# Substitutions in a minibinder against an intermediate-associated protein 30 domain

The target was the NADH:ubiquinone oxidoreductase intermediate-associated protein 30 domain-containing protein from Bacteroidota.

Target sequence: MNYLFGIIILTTLMNRQILFDFNKNADIQGWKIVDDAVMGGISSGSFKLSPDGHGVFEGAVSLENNGGFSLVRYPFDKMKTNKDSKIIIKLKGDGKKYQLRIKDNSSNYYWYISSFATSGDWQEIEIPLQDMYPSFRGRKMDLPNFSKNYIEEIAFLIGNKKAEKFKLIIDKIELN

Starting minibinder: NETEELEKEFLKELTEEELEEYKEFQVYFTPYWEIQNPPGVYPTIEQIKEGFKKFKKYLEEKKQ

Computed backbone of the complex, before any changes:
Amino acid sequence: MNYLFGIIILTTLMNRQILFDFNKNADIQGWKIVDDAVMGGISSGSFKLSPDGHGVFEGAVSLENNGGFSLVRYPFDKMKTNKDSKIIIKLKGDGKKYQLRIKDNSSNYYWYISSFATSGDWQEIEIPLQDMYPSFRGRKMDLPNFSKNYIEEIAFLIGNKKAEKFKLIIDKIELN
Amino acid sequence: NETEELEKEFLKELTEEELEEYKEFQVYFTPYWEIQNPPGVYPTIEQIKEGFKKFKKYLEEKKQ
Repeated sequence: MNYLFGIIILTTLMNRQILFDFNKNADIQGWKIVDDAVMGGISSGSFKLSPDGHGVFEGAVSLENNGGFSLVRYPFDKMKTNKDSKIIIKLKGDGKKYQLRIKDNSSNYYWYISSFATSGDWQEIEIPLQDMYPSFRGRKMDLPNFSKNYIEEIAFLIGNKKAEKFKLIIDKIELN
Repeated sequence: NETEELEKEFLKELTEEELEEYKEFQVYFTPYWEIQNPPGVYPTIEQIKEGFKKFKKYLEEKKQ
């Protein structure tokens, strides 16, 4: 039976790069909340490092005053990608849907977007970059899905067109 | 489309500092517009300018 262990194919970690690790010493100052209050809404979000080393994105979404979202964004020194690249996130959500958003160039006015569901338990999600579609102001752009060679900004958004409290706990974000 | 051309002309009126502010403004305005409007409904240039004025007021208040 020892040859069965030799058949187990494990995904190598040689291509995995840390995008952000929310360990206890993490500096999260580069993570910035984008509230709809700037446009007149009353939704509120916060982003904090927990004592046990997690990034905690939490708050309340309100539809009042034409609001309806909260977003946290993080620009970083660009990381190289290829057509097989994926973002891997270890997180614990609250059963709600969130969006992952990325930019290959922070000067772009549009985002590449993918939605993901959360279970309420710790989970590891994988988002292939090639599945992320370009969007601008609610219009899917007539451009291919992500096929660029770099990323330099990431964001999480909650905006399910309903009033709700939310909490997304993030342990680690990797690019593979 | 008409809004895209009007927006390009508006951007030519901005200083370099205002162009950097405009990039940041888009971070707030884009999801705001997406959530408030059905797919395919585009803002007018007047709505964009109003949003940018609100954003600049936010920046001024943040400095205080």

All structures and changes in binding described here were computed, and none was measured.

1. Glycines in place of the binder's Tyr22 and Lys54 were predicted to strongly disfavor binding. Tyr22, in helix 2, had only grazed the target's Arg137, and Lys54, in helix 3, had just reached the target's Val38 and Met39, yet the mutant could not be placed reliably. Such marginal contacts hardly explained the loss; flexible glycines may have destabilized the helices. The starting design remained the baseline.

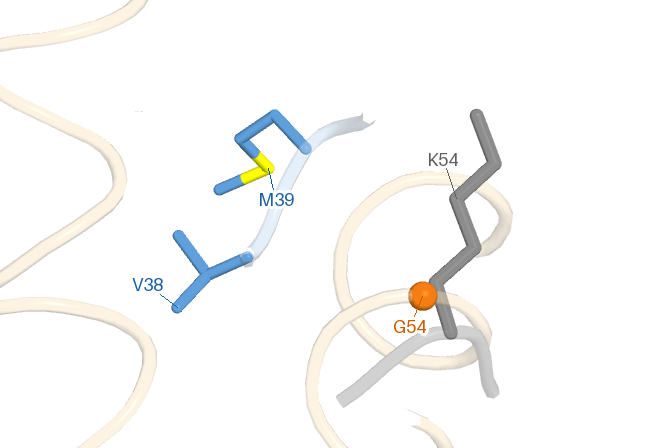
Glycine in place of Lys54 near the target's Val38 and Met39, with the old side chain gray, the new one orange and target residues blue, as in all close-ups. Here and below, any dashes link polar atoms that lie close in one sampled model; the text counts only contacts that most of the models share.

2. For glutamate in place of Gln26 and aspartate in place of Thr30, both in helix 2, the prediction was better binding. The hydrogen bond from Gln26 to the target's Arg137 became a salt bridge. Thr30 had simply rested against that arginine, whereas Asp30 hydrogen-bonded to its backbone and paired with the target's Arg101. Both new residues also touched the target's Phe136. Acids plausibly suited this basic patch, though their contributions could not be separated. This mutant became the baseline.

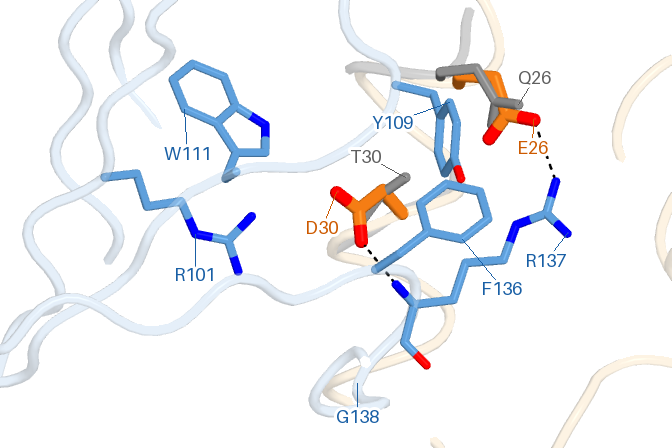
Glutamate in place of Gln26 and aspartate in place of Thr30, with the target's Arg101, Phe136 and Arg137.

3. The mutant with arginine in place of Pro43 and leucine in place of Phe55 was expected to bind far less strongly. Pro43, in a binder loop, had lain against the target's Arg137, and Phe55, in helix 3, against the target's Val38. No dependable complex emerged. Setting one arginine beside another while removing a loop-stiffening proline could have been costly, but the leucine was not tested alone. Neither was kept.

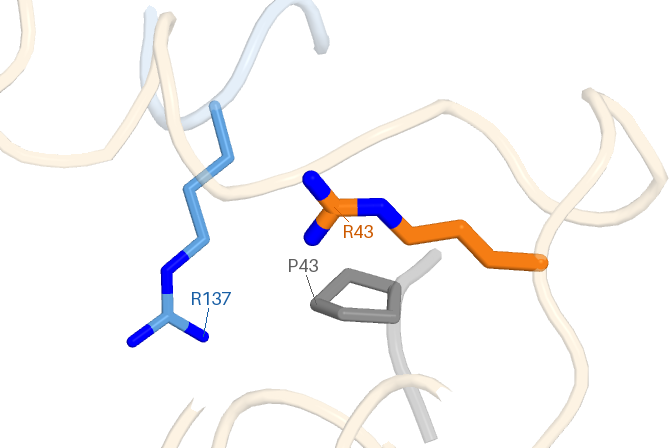
Arginine in place of Pro43, laid onto the baseline pose beside the target's Arg137.

4. The predicted effect of asparagine in place of Tyr28 and tyrosine in place of Phe29 was much weaker binding. From helix 2, Tyr28 had covered the target's Val34 and Val38, while Phe29 had met the target's Met39 and Arg137. The mutant's position was uncertain. A small polar amide probably replaced the ring poorly against the valines, although the added hydroxyl at 29 might also have interfered. The baseline stood.

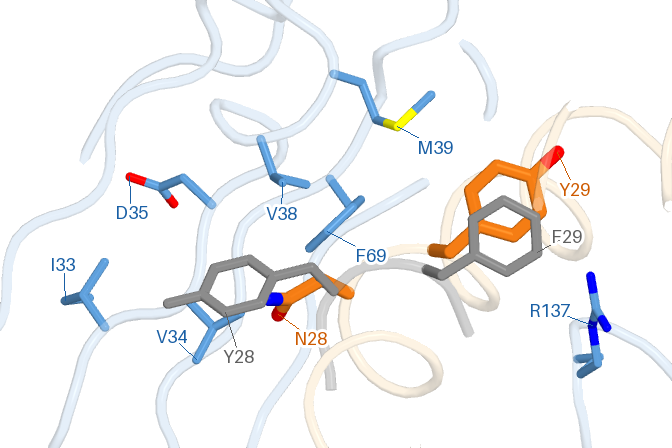
Asparagine in place of Tyr28 and tyrosine in place of Phe29, with the target's Val34, Val38, Met39 and Arg137.

5. Tyrosine in place of Gln36, together with histidine in place of Lys54, disfavored binding in the model. Gln36, at the end of helix 2, had hydrogen-bonded to the backbone of the target's Asn66 and Gly67. Tyrosine still touched and bonded to Asn66 but gave up those backbone bonds, which may have been the cost. His54 only brushed the target's Val38, and its share was unclear. Both were discarded.

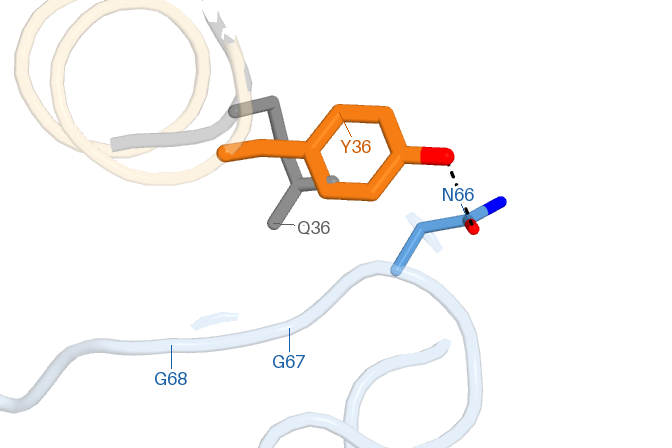
Tyrosine in place of Gln36, with the target's Asn66, Gly67 and Gly68.

6. For asparagine in place of Gln36, the prediction was essentially no difference. The shorter amide kept the bond to the backbone of the target's Asn66 but lost the one to Gly67, and the binder's Asn37 lost a backbone bond to the target's Lys161. Taken with the tyrosine mutant, this suggested that an amide reaching the Asn66 backbone was sufficient. Gln36 stayed.

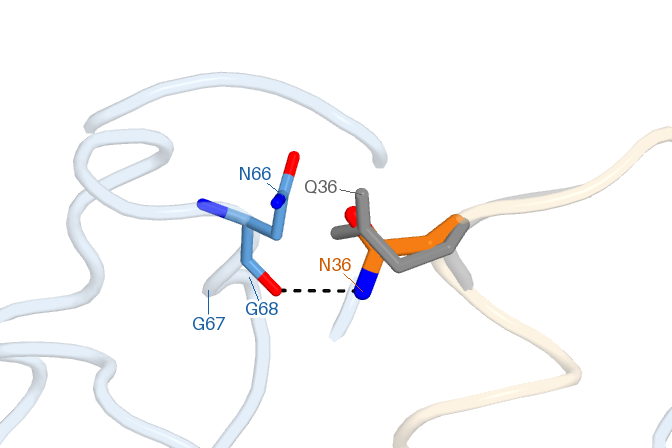
Asparagine in place of Gln36, beside the target's Asn66, Gly67 and Gly68.

7. The mutant with isoleucines in place of Val27 and Pro31 was expected to bind more strongly. Ile27 met the same target residues as the valine, Val34 and Arg73. Pro31 had touched only the target's Phe69, but Ile31 also reached Leu71 and Leu157 on the target's strands. The binder's Tyr28 meanwhile left Val34 and hydrogen-bonded to the backbone of the target's Met39. Fuller coverage of a hydrophobic patch and removal of a proline from helix 2 were both plausible reasons, though neither substitution was isolated. The pair joined the baseline.

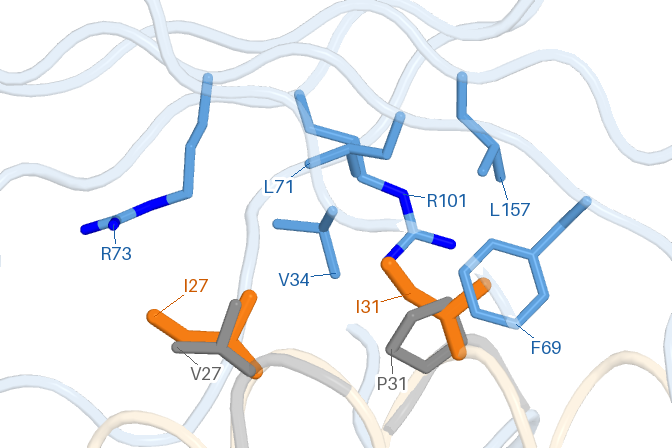
Isoleucines in place of Val27 and Pro31, with the target's Val34, Phe69, Leu71, Arg73 and Leu157.

8. The predicted effect of aspartate in place of Phe55 was stronger binding. This helix 3 position touched the target's Val38 both before and after, so the contacts did not explain the gain. An aromatic ring was evidently unnecessary there, and Asp55 was carried forward.

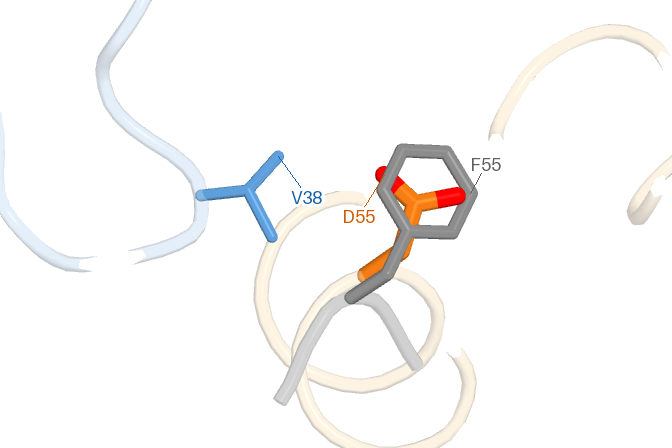
Aspartate in place of Phe55, next to the target's Val38.

9. Serine in place of Asp30, with alanine in place of Gly51, was computed to disfavor binding. Serine preserved the hydrogen bond to the backbone of the target's Arg137 but lost the salt bridge to Arg101 and the contact with Phe136. The binder's Pro43 and Ile48 also came away from Arg137. In helix 3, Ala51 was as peripheral to the target's Val38 and Met39 as the glycine had been. The missing charge was a reasonable suspect, although the new methyl could have disturbed the binder's own packing. Neither was adopted.

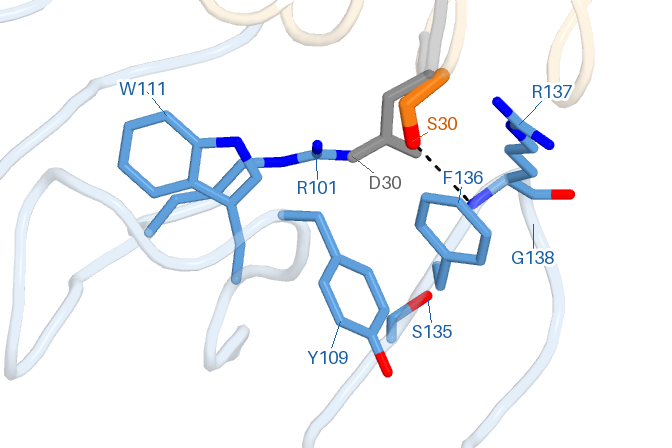
Serine in place of Asp30, with the target's Arg101, Phe136 and Arg137.

10. For valine in place of Ile31, the model indicated no real difference. Valine no longer reached the target's Leu71 but still met Phe69 and Leu157. A branched hydrophobic side chain against those residues seemed to be enough. The baseline retained isoleucine.

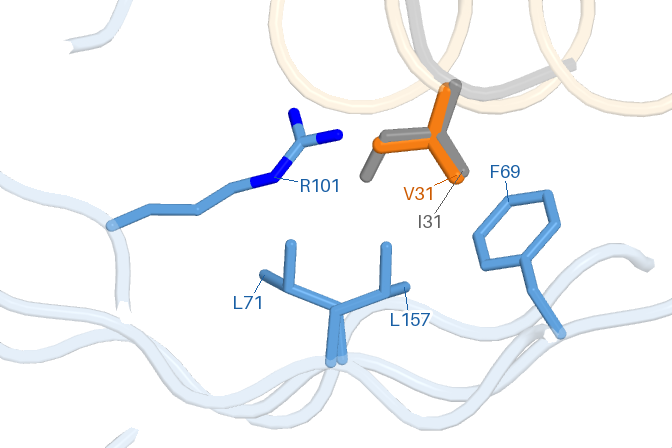
Valine in place of Ile31, with the target's Phe69, Leu71 and Leu157.

11. The mutant with lysine in place of Ile31 and glutamine in place of Glu34 was expected to bind far less strongly. Ile31 had occupied the target's hydrophobic patch, while Glu34, a turn further along helix 2, had paired with the target's Arg101 and touched Gly138. The model found no convincing arrangement. Either burying a positive charge or neutralizing the arginine's partner could have accounted for that, and both substitutions were dropped.

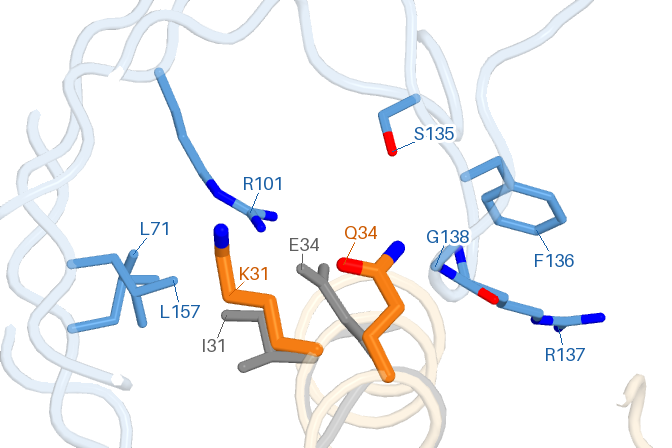
Lysine in place of Ile31 and glutamine in place of Glu34, laid onto the baseline pose with the target's Leu71, Arg101, Gly138 and Leu157.

12. The predicted effect of leucine in place of Tyr28 and valine in place of Ile31 was weaker binding. Val31 again fell short of the target's Leu71, but it had been neutral alone, which pointed to position 28. Leucine kept contact with the target's Val38, Met39 and Phe69 and picked up Val34, but lost Asp36 and the hydrogen bond to the Met39 backbone. Hydrophobic contact alone apparently could not replace a ring bearing a hydroxyl. The baseline was unchanged.

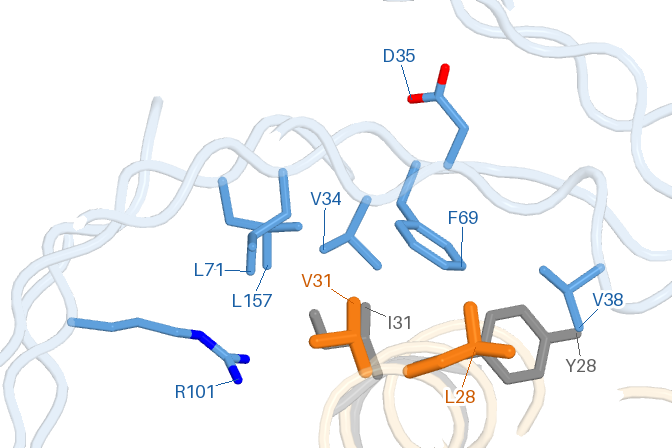
Leucine in place of Tyr28 and valine in place of Ile31, with the target's Val34, Val38, Phe69, Leu71 and Leu157.

13. Tyrosine in place of Asp30 and threonine in place of Glu34 strongly disfavored binding in the calculation. Both acids had formed salt bridges with the target's Arg101, and no trustworthy complex was obtained without them. The arginine was presumably left without a countercharge, and the bulky tyrosine may also have crowded the site. The acids were retained.

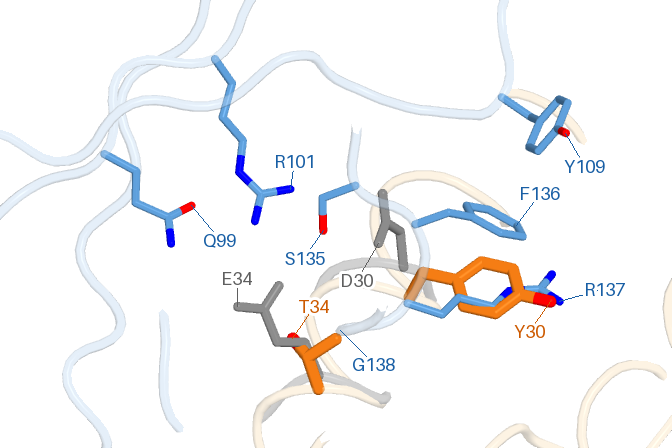
Tyrosine in place of Asp30 and threonine in place of Glu34, laid onto the baseline pose with the target's Arg101, Phe136, Arg137 and Gly138.

14. For aspartate in place of Glu7, the prediction was about the same binding. The shorter acid still reached from helix 1 to form a salt bridge with the target's Arg137, so chain length appeared to matter little. New contacts from the binder's Leu11 and Tyr22 to the target's Tyr109 came with no clear benefit. Glu7 remained.

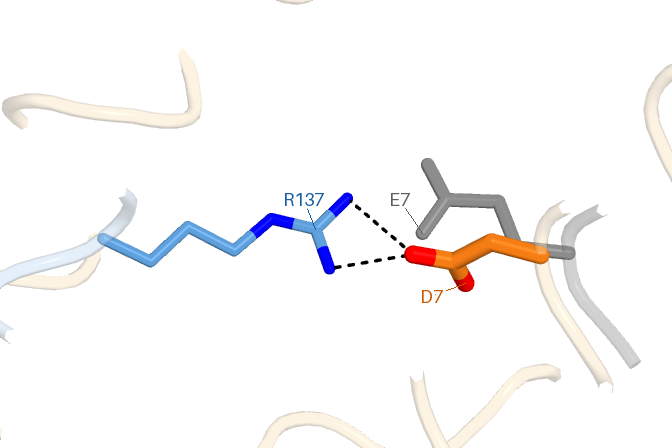
Aspartate in place of Glu7, beside the target's Arg137.

15. The mutant with glutamine in place of Ile31 and methionine in place of Tyr58 was expected to bind much less strongly. Tyr58, in helix 3, had hydrogen-bonded to the target's Asp35 and leaned on Ala37 and Val38. The mutant had no well-defined placement. Methionine could not supply the hydroxyl, and glutamine, like lysine earlier, brought a polar group to the target's Phe69, Leu71 and Leu157. Either might have been responsible, and neither was kept.

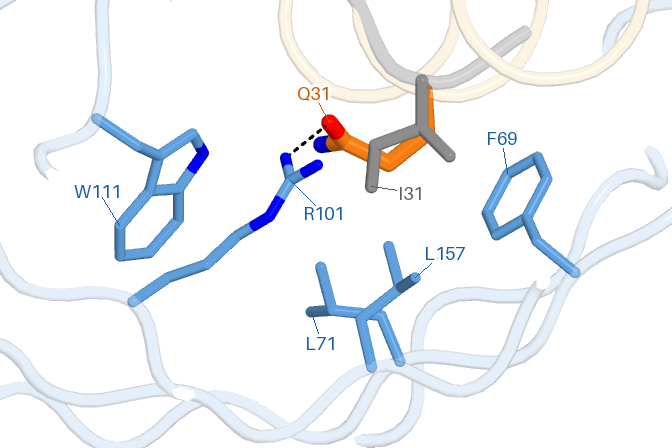
Glutamine in place of Ile31, with the target's Phe69, Leu71 and Leu157.

16. The predicted effect of aspartate in place of Phe29 and tryptophan in place of Asn37 was far weaker binding. Phe29 had lain against the target's Arg137, while Asn37, in the loop after helix 2, had scarcely reached the target's Lys161. The complex could not be modelled with confidence. The phenyl ring may have supported the arginine or the binder's fold in a way an acid could not, but the large tryptophan confounded that reading. The baseline held.

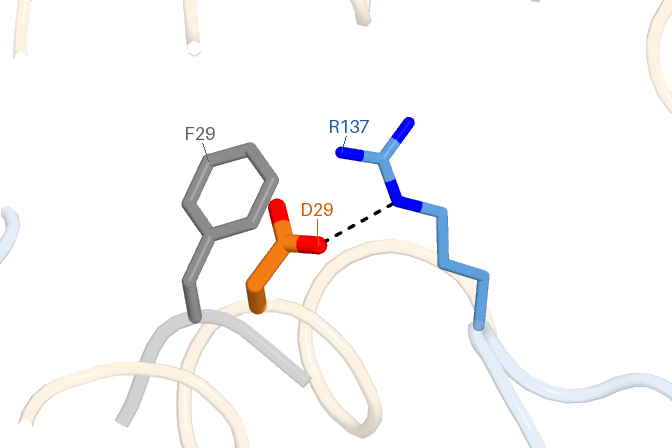
Aspartate in place of Phe29, near the target's Arg137.

17. Serine in place of Glu24, with glutamate in place of Lys54, was predicted to strongly disfavor binding. Glu24, in helix 2, had paired with the target's Arg73, and Lys54 had rested on the target's Met39. No reliable binding mode was found. Serine could not maintain the salt bridge, and the charge reversal at 54 may have been unwelcome near the target's Asp35 and Asp36. The effects were inseparable, and both substitutions were set aside.

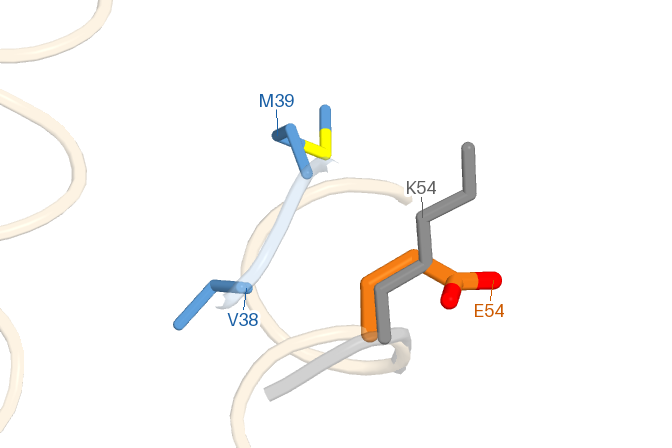
Glutamate in place of Lys54, laid onto the baseline pose with the target's Val38 and Met39.

18. For glutamate in place of Ile48 and proline in place of Asp55, the prediction was much worse binding. Glu48 kept the isoleucine's contact with the target's Arg137 and added a salt bridge, while position 55 moved from the target's Val38 to Met39. The whole binder shifted, breaking the salt bridges from its Glu7 to Arg137 and from its Glu24 to the target's Arg73. Proline may have distorted helix 3, or Ile48 may have been needed in the binder's core. The mutant was not adopted.

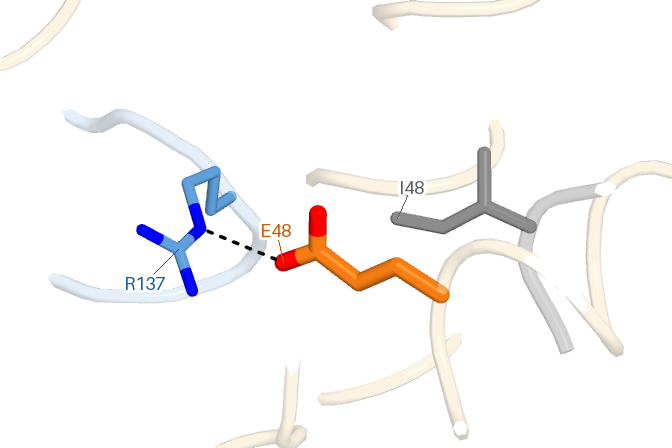
Glutamate in place of Ile48, next to the target's Arg137.

19. The mutant with methionine in place of Ile35 and asparagine in place of Gln36 was expected to bind about as strongly as the baseline. Near the end of helix 2, Met35 still touched the target's Gly68 and Gly159, exchanging Phe69 for Lys161. Asn36 again bonded to the backbone of the target's Asn66. The binder's Asp30 lost its salt bridge to the target's Arg101 without evident penalty, a caution against attributing the Ser30 result to that bridge alone. The baseline was kept.

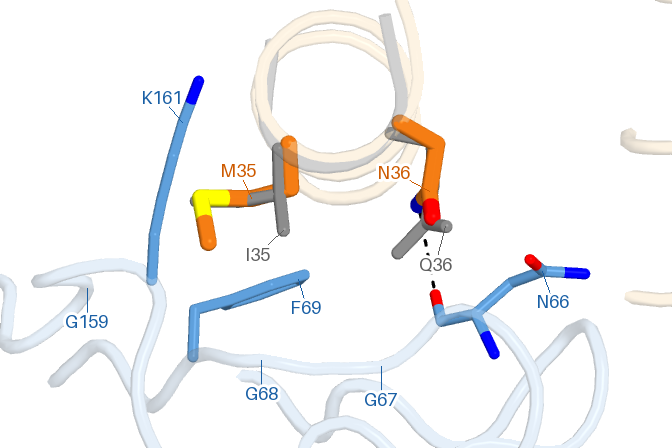
Methionine in place of Ile35 and asparagine in place of Gln36, with the target's Asn66, Gly68, Phe69, Gly159 and Lys161.

The best design was mutant 8, which carried Glu26, Ile27, Asp30, Ile31 and Asp55. It was predicted to bind far better than the starting design, through a confidently modelled interface.

Final minibinder: NETEELEKEFLKELTEEELEEYKEFEIYFDIYWEIQNPPGVYPTIEQIKEGFKKDKKYLEEKKQ

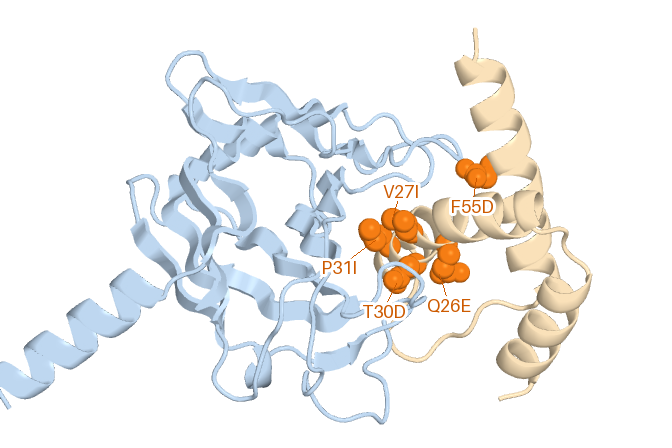
The final complex, with the target pale blue, the binder pale orange and the side chains that differ from the start as orange spheres.

Overall, the predictions favored a binder whose helix 2 combined acidic and hydrophobic contacts. Its Glu24 faced the target's Arg73, Glu26 faced Arg137, and Asp30 and Glu34 faced Arg101, while either acid served at binder position 7. Between the acids, the favored arrangement had isoleucine at 27, isoleucine or valine at 31 against the target's Phe69 and Leu157, and tyrosine at 28 bonding to the target's Met39 backbone. Binder position 35 accepted isoleucine or methionine, and 36 either amide. The preferred design also kept its Phe29, Pro43 and Ile48 around the target's Arg137, and presented Lys54, Asp55 and Tyr58 to the target loop from Asp35 to Met39.

The predictions argued against polar residues at binder position 31, replacing Tyr28 or Phe29, removing the acids of helix 2, adding glycine or proline within the helices, and placing a positive charge beside the target's Arg137. Most of those cautions came from paired substitutions, so the blame on any one position remained an inference.